Biochemist: The target is a DUF6891 domain-containing protein from Phycisphaerales, and the binder is a 117-residue nanobody, with each chain numbered sequentially.

Target: MTKDHTTMTTPTTNTTPRSTPRMTPDEVRDAIRAAFRNLRGRGYFCRMNFTCCSTCAWYEVPEGRAGKVVFYHRQDAQHLAEDGCCMLGWSGDGQEICEALREAGLKVEWNGSSDTRIQVASH

Starting nanobody: EVQLVESGGGLVQPGGSLRLSCAASGGTSSNYDMGWFRQAPGKEREFVAAIDMSSGSTAYADSVKGRFTISADNSKNTAYLQMNSLKPEDTAVYYCAKLRGKYRFDWGQGTLVTVSS

A model of the two together, with the target as the first chain:
């Protein structure tokens, strides 16, 4: 379920020839860092470059923290550097996580299922 | 109930090869990972390799890259670990693991691999 919170802008026209600003892979990574900082303030275990893969990442999550987690692993970081897209492993409140990611300026794709990862990218 | 049955361990000389198998039975057949961890005497259990059973994507610990290959046969719910160029430091009990959902691991009983002259 996608939350459409409104177009919040006042009556500013979209007069620029380019629609939404694109971010470089480094800017996407910086936005992820900002979202993770926000989510840590809400009790999430958040890690960038966290192990080599999802299996190893979930094994390494501290006991007692597995209910509120967001991470990307080193293979995801490689895709981010190459393509500007990053898949996130997560647990907890997917809507809350997506909102924090969007607030940081990321394009977020998620089908609403607790069994799937969340994708972030540049717009 | 998920059960994991490992096989293929044994004694092998350095430079040799072994192939481990892990067959999963019971449980759901939806999206999950299978893999291997290993534990050498006096050391903590460590990640070796994993495969996403639906996509075929694989990952390896740095210490085994280029020497070990994980693969799957989805029709048998079985993962395989081909271990080539074995070294004495690969000596360990190898545990098959199934990651279901996000953080729920099921473990096999372990199979001993000994690499010695």
């Amino acid at each position: 379920m996608t939350k459409d919170h409104t177009t919040m802008t006042t009556p500013t026209t979209n007069t620029t020839p380019r629609s939404t600003p694109r971010m470089t892979p480094d800017e996407v990574r910086d936005a992820i860092r900002a979202a993770f900082r926000n989510l840590r303030g809400r009790g999430y275990f958040c890690r960038m470059n966290f192990t080599c893969c999802s299996t190893c990442a979930w094994y390494e999550v501290p006991e007692g923290r597995a209910g509120k987690v967001v991470f990307y692993h080193r293979q995801d970081a490689q895709h981010l550097a190459e393509d500007g897209c990053c898949m996130l492993g997560w647990s907890g409140d997917g809507q809350e996580i997506c909102e924090a990611l969007r607030e940081a300026g990321l394009k977020v794709e998620w089908n609403g299922s607790s069994d799937t990862r969340i994708q972030v990218a540049s717009h | 109930e998920v059960q994991l049955v490992e096989s293929g361990g044994g004694l092998v000389q350095p430079g040799g090869s072994l192939r481990l198998s892990c067959a999963a039975s019971g449980g759901t057949s939806s999206n999950y990972d299978m893999g291997w961890f290993r534990q050498a005497p006096g050391k903590e259990r460590e990640f070796v390799a994993a495969i996403d059973m639906s996509s075929g994507s694989t990952a390896y610990a740095d210490s085994v890259k280029g020497r070990f290959t994980i693969s799957a046969d989805n029709s048998k719910n079985t993962a395989y670990l081909q271990m080539n160029s074995l070294k004495p430091e690969d000596t360990a009990v190898y545990y098959c693991a199934k990651l279901r959902g996000k953080y729920r691991f099921d473990w096999g009983q372990g199979t001993l691999v000994t690499v010695s002259s």

Where do they meet?

Structural biologist: Around the target's helical residues T55, W58 and Y59, with C52, C53, W90, S91 and S114 extending the site. The nanobody uses CDR3, framework side chains and a little of CDR1 and CDR2. Every structure and binding judgment here is predicted rather than measured. Each mutant is built on the best design so far, the template, and compared with it.

Biochemist: Will D33→S with F105→L let the binder engage the target more strongly?

Structural biologist: No, far less strongly, by prediction. In the template, D33 in CDR1 hydrogen-bonds to target T55, while F105 in CDR3 rests against target T55, W58 and Y59. Both replacements are smaller and may fall short, but the mutant has no reliable placement, and the swaps' effects can't be separated here.

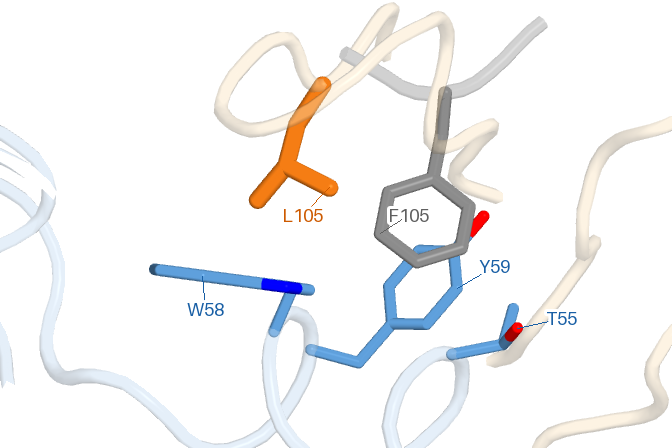
Binder F105→L beside target T55, W58 and Y59, with the old side chain gray, the new one orange and target residues blue. Throughout, dashed lines are the polar contacts of just the one model drawn; the text follows the consensus of the predictions, so the two can differ.

Biochemist: Which direction does affinity move with A59→Y and K102→V?

Structural biologist: Sharply downward in the model. Binder A59 in CDR2 touches target C53. K102 in CDR3 lies against target W58, W90 and S91 and hydrogen-bonds to the backbone of W90 and S114. Valine's side chain cannot make those bonds, and tyrosine may crowd C53. Either could explain why no convincing complex emerges.

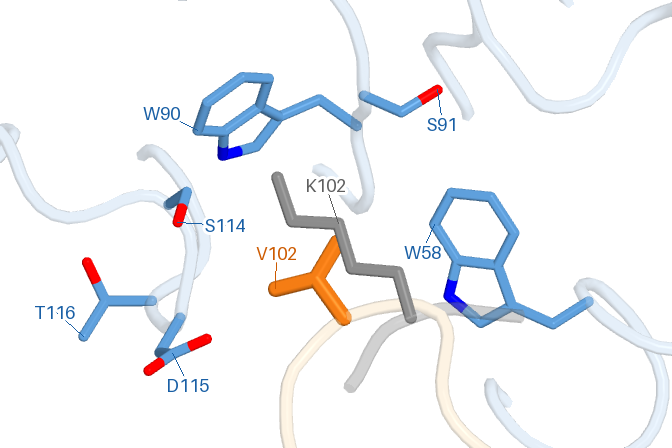
Binder K102→V near target W58, W90, S91 and S114.

Biochemist: What's the binding verdict on Y103→W with F105→V?

Structural biologist: Unfavorable: much weaker predicted binding, with no dependable arrangement. Y103 in CDR3 normally leans on target W58 and A66. Tryptophan adds bulk there, while valine removes the binder's ring beside target W58 and Y59. Both swaps could disturb the fit around W58.

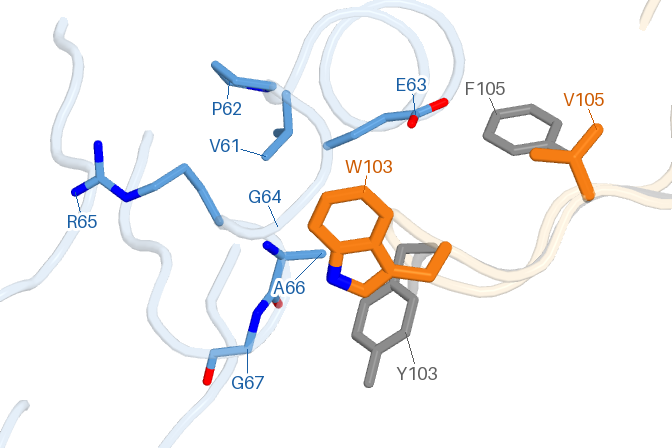
Binder Y103→W and F105→V, laid onto the template's pose, near target V61, E63 and A66.

Biochemist: Compare the mutant carrying L99→F and Y103→T with the template: which binds more tightly?

Structural biologist: The template, by a wide predicted margin. Its L99 in CDR3 sits against target T55 and W58, where phenylalanine might be too bulky. Threonine at binder 103 might not reach target W58 and A66. Those are guesses, since the mutant's position is uncertain.

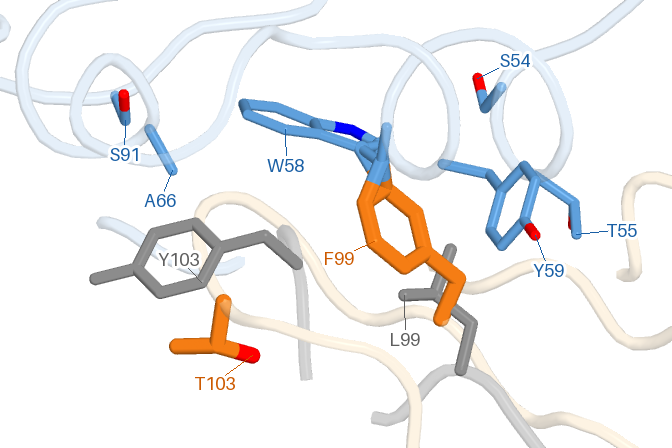
Binder L99→F and Y103→T with target T55, W58, Y59 and A66.

Biochemist: Will F105→N alone give a stronger hold?

Structural biologist: No, a far weaker one is expected, and the binder finds no clear position. This single swap trades a broad hydrophobic ring for a small polar amide. I infer that target T55, W58 and Y59 need the cover the ring provides.

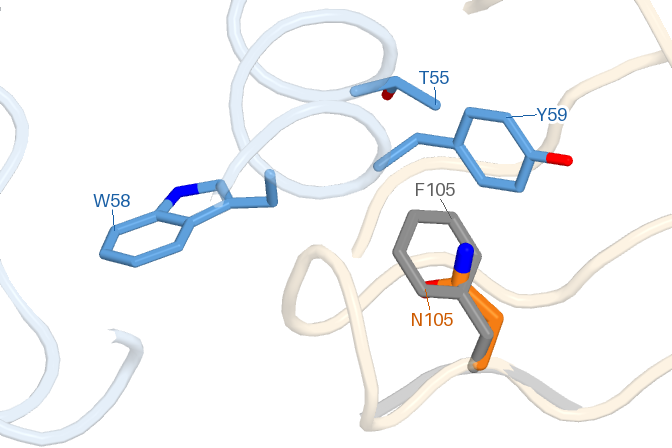
Binder F105→N, laid onto the template's pose, beside target T55, W58 and Y59.

Biochemist: Which way does affinity go with A59→Y and L99→A?

Structural biologist: Steeply downward, as computed. Alanine at binder 99 would give up much of leucine's reach toward target T55 and W58, while tyrosine again adds bulk near target C53. With no trustworthy complex to inspect, I can't assign the loss to either.

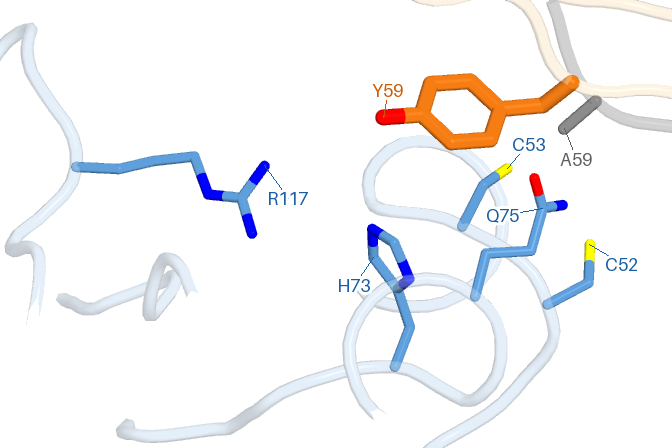
Binder A59→Y near target C52, C53 and Q75.

Biochemist: What's the verdict on K102→H?

Structural biologist: Indifferent: no real change in predicted binding. Histidine keeps the hydrogen bonds to the backbone of target W90 and S114, and its own backbone still bonds to target W58. It stays against W58 and W90, touching S114 in place of S91. Another hydrogen-bond donor can apparently do lysine's job, but the template keeps K102.

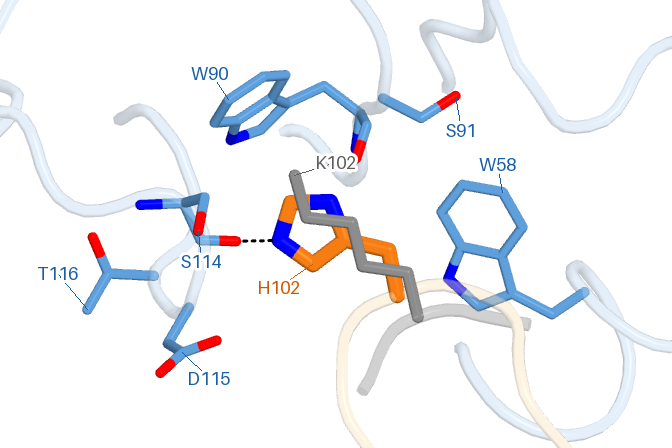
Binder K102→H among target W58, W90, S91 and S114.

Biochemist: Which binds more tightly, the template or a mutant with D33→N and Y103→K?

Structural biologist: The mutant, by prediction, so it becomes the template. Binder N33 preserves the hydrogen bond to target T55. K103 keeps tyrosine's contacts with target W58 and A66, adds V61 and E63, and hydrogen-bonds to the backbone of W58, Y59 and V61. Binder K102 loses its backbone bond to W58. Lysine's flexible chain and charged tip suit exposed carbonyls, a plausible source of the gain, though neither swap is tested alone.

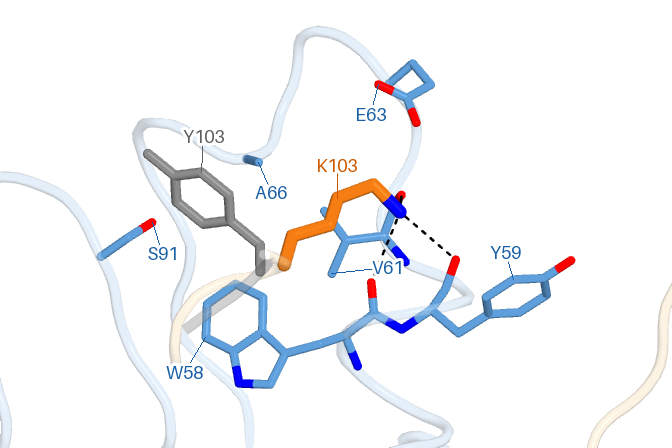
Binder Y103→K with target W58, Y59, V61, E63 and A66.

Biochemist: Will F105→L make this template engage more strongly?

Structural biologist: No, much less strongly in the model, which cannot place it with confidence. Leucine is hydrophobic too, so oiliness alone seems insufficient against target T55, W58 and Y59. Phenylalanine's size and flat aromatic face probably matter.

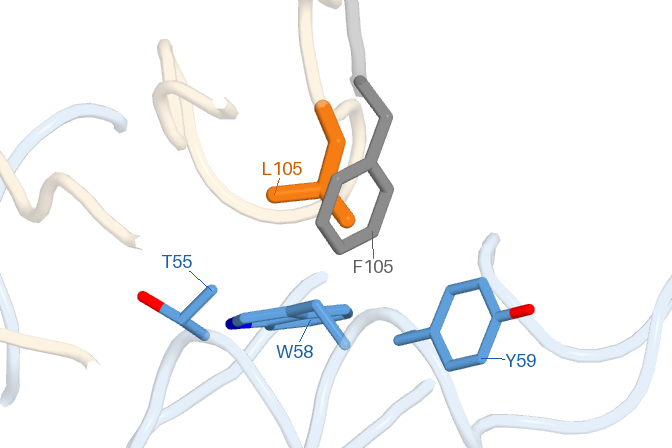
Binder F105→L next to target T55, W58 and Y59.

Biochemist: Where does affinity move with F105→N on this template?

Structural biologist: Far downward again, by prediction, with no settled binding geometry. The added backbone bonds from binder K103 apparently cannot make up for taking the ring away from target T55, W58 and Y59.

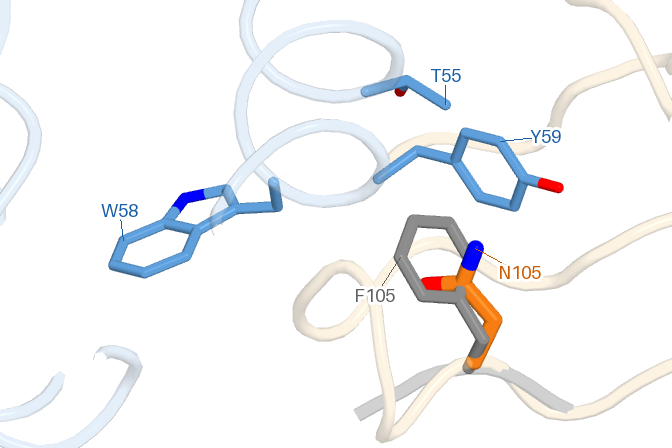
Binder F105→N, overlaid on the template's pose, with target T55, W58 and Y59.

Biochemist: What's the binding verdict on L99→R?

Structural biologist: Favorable: stronger predicted binding, and R99 joins the template. Arginine retains leucine's contacts with target T55 and W58, reaches S54 and hydrogen-bonds to T55. Meanwhile, binder N33 loses its bond to T55, and binder K102 no longer rests on target W90. The net gain suggests that position 99 is a good place for a polar partner to T55.

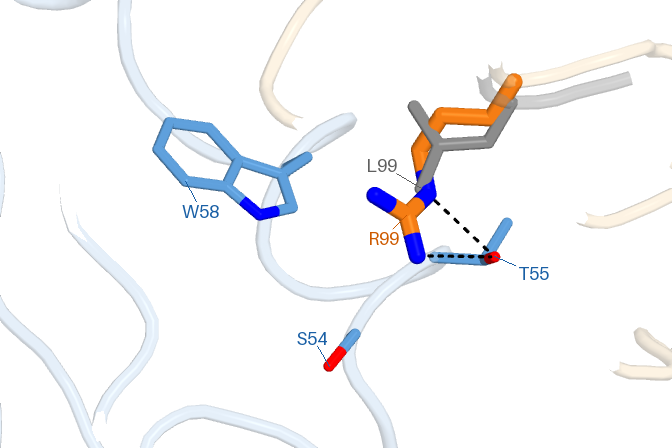
Binder L99→R beside target S54, T55 and W58.

Biochemist: Compare K102→N plus K103→R with the template: which holds on more tightly?

Structural biologist: The template is predicted to, by far. Its K102 bonds to the backbone of target S114, and its K103 to that of target W58, Y59 and V61. Asparagine may be too short, and arginine's broad tip may not fit where lysine's does, despite the same charge. The mutant's placement is too uncertain to tell.

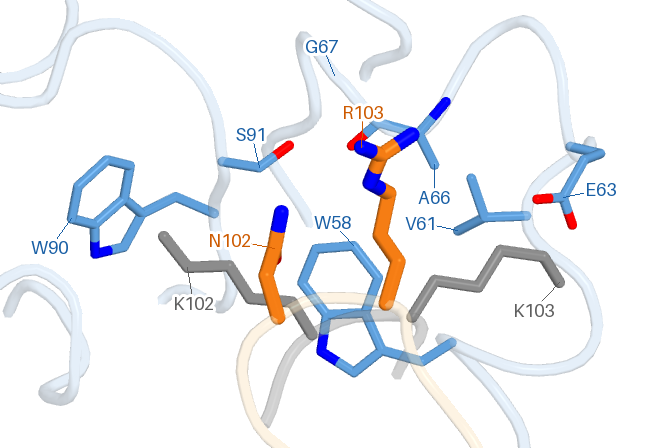
Binder K102→N and K103→R, laid onto the template's pose, near target W58, V61, E63 and W90.

Biochemist: Will A50→V with T58→N strengthen the engagement?

Structural biologist: No, modelled binding is far weaker. Both swaps lie in CDR2. Binder A50 sits against target T55, yet the larger valine only grazes it. Binder T58 just brushes target Q75, and asparagine makes no lasting contact. A branched side chain may fit poorly at 50, but these modest changes don't fully explain so large a loss.

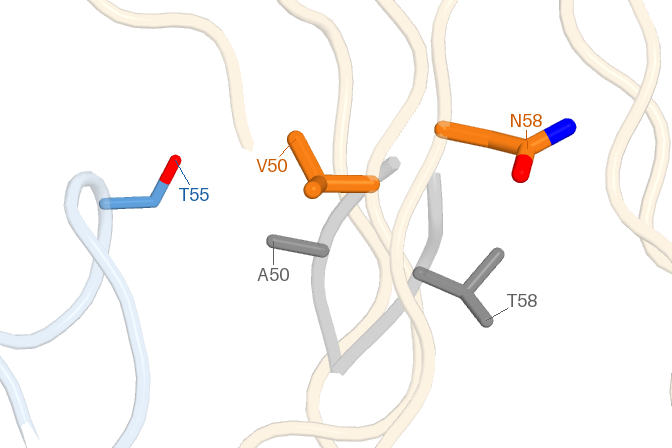
Binder A50→V and T58→N with target T55.

Biochemist: Which direction does affinity take with A59→D and F105→S?

Structural biologist: A long way downward, as computed, and no credible complex forms. Aspartate brings a charge to the binder's small nonpolar contact with target C53, and serine removes the ring from target T55, W58 and Y59. The single swaps at 105 suggest that losing the ring could suffice, so aspartate's effect remains unknown.

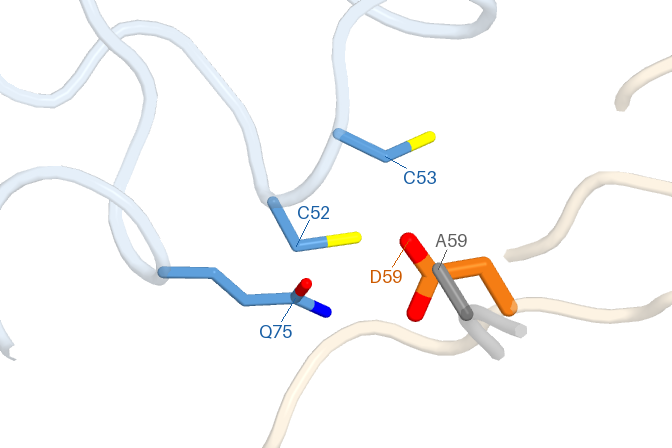
Binder A59→D near target C52, C53 and Q75.

Biochemist: What's the verdict on G101→P?

Structural biologist: Unfavorable: much weaker expected binding, without a reliable placement. G101 in CDR3 has no consistent contact with the target, so lost contacts don't explain it. Proline restricts the backbone where glycine leaves it free, which may not suit the loop with its present side chains.

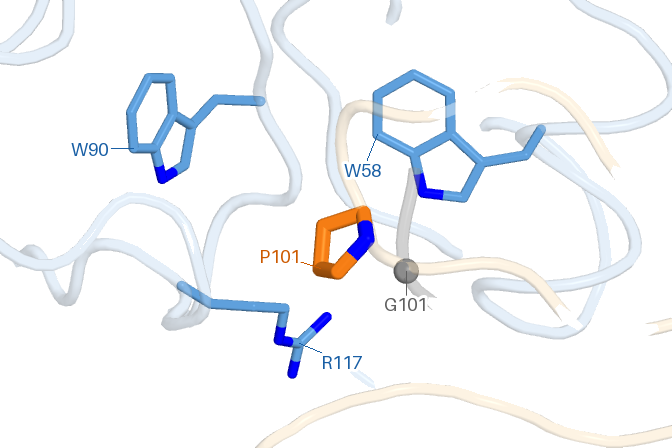
Binder G101→P near target W58, W90 and R117.

Biochemist: Set R99→N with G101→P against the template: which binds more tightly?

Structural biologist: The mutant, by prediction, and both swaps are kept. Binder N99 gives up arginine's contacts with target S54 and W58 but still touches and hydrogen-bonds to T55. P101 now rests against target D115. Elsewhere, binder N31 gains a hydrogen bond to the D115 backbone, binder N33 regains its bond to T55, and binder K102 bonds to the backbone of target W90 again.

The same proline fares badly alongside R99, so its effect depends on position 99. Perhaps the smaller asparagine leaves room for a stiffened loop to settle. R99→N is not tested alone, so its separate worth is unknown.

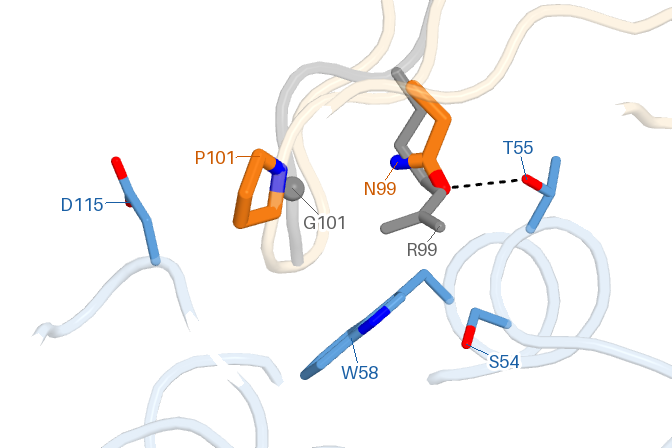
Binder R99→N and G101→P with target S54, T55, W58 and D115.

Biochemist: Which design comes out best overall?

Structural biologist: That one, with far stronger predicted binding than the start. It carries D33→N, L99→N, G101→P and Y103→K.

Final nanobody: EVQLVESGGGLVQPGGSLRLSCAASGGTSSNYNMGWFRQAPGKEREFVAAIDMSSGSTAYADSVKGRFTISADNSKNTAYLQMNSLKPEDTAVYYCAKNRPKKRFDWGQGTLVTVSS

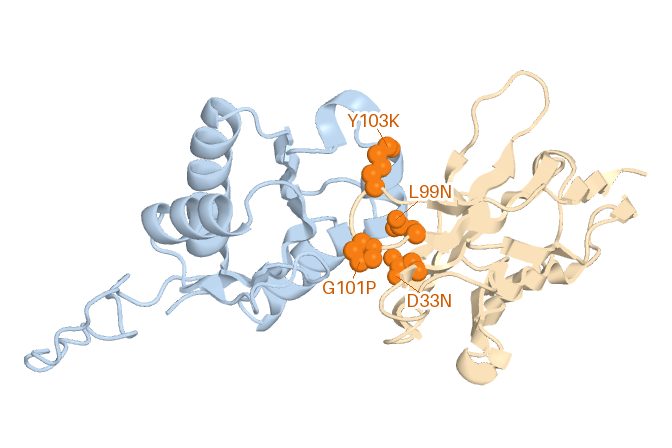
The whole final complex, with the target pale blue, the binder pale orange and side chains that differ from the start as orange spheres.

Biochemist: So what does this target want from a binder?

Structural biologist: The predictions favor an aromatic core surrounded by hydrogen bonds. Binder F105 covers target T55, W58 and Y59. Framework F37, R45 and W107 also meet Y59, and framework F47 covers target C52, C53 and C56, though no swap tests those four binder positions.

Around that core, they favor donors that reach the target's backbone: lysine at binder 103 for target W58, Y59 and V61, and lysine or histidine at binder 102 for target W90 and S114. Asparagines at binder 33 and 99 partner target T55. Binder P101, when paired with N99, meets target D115, which also forms a salt bridge with binder R104.

They argue against replacing F105 with a smaller, nonaromatic side chain, and against combining P101 with R99. More tentatively, since the evidence comes from paired swaps, they favor keeping alanine at binder 50 and 59 and avoiding short side chains at 102.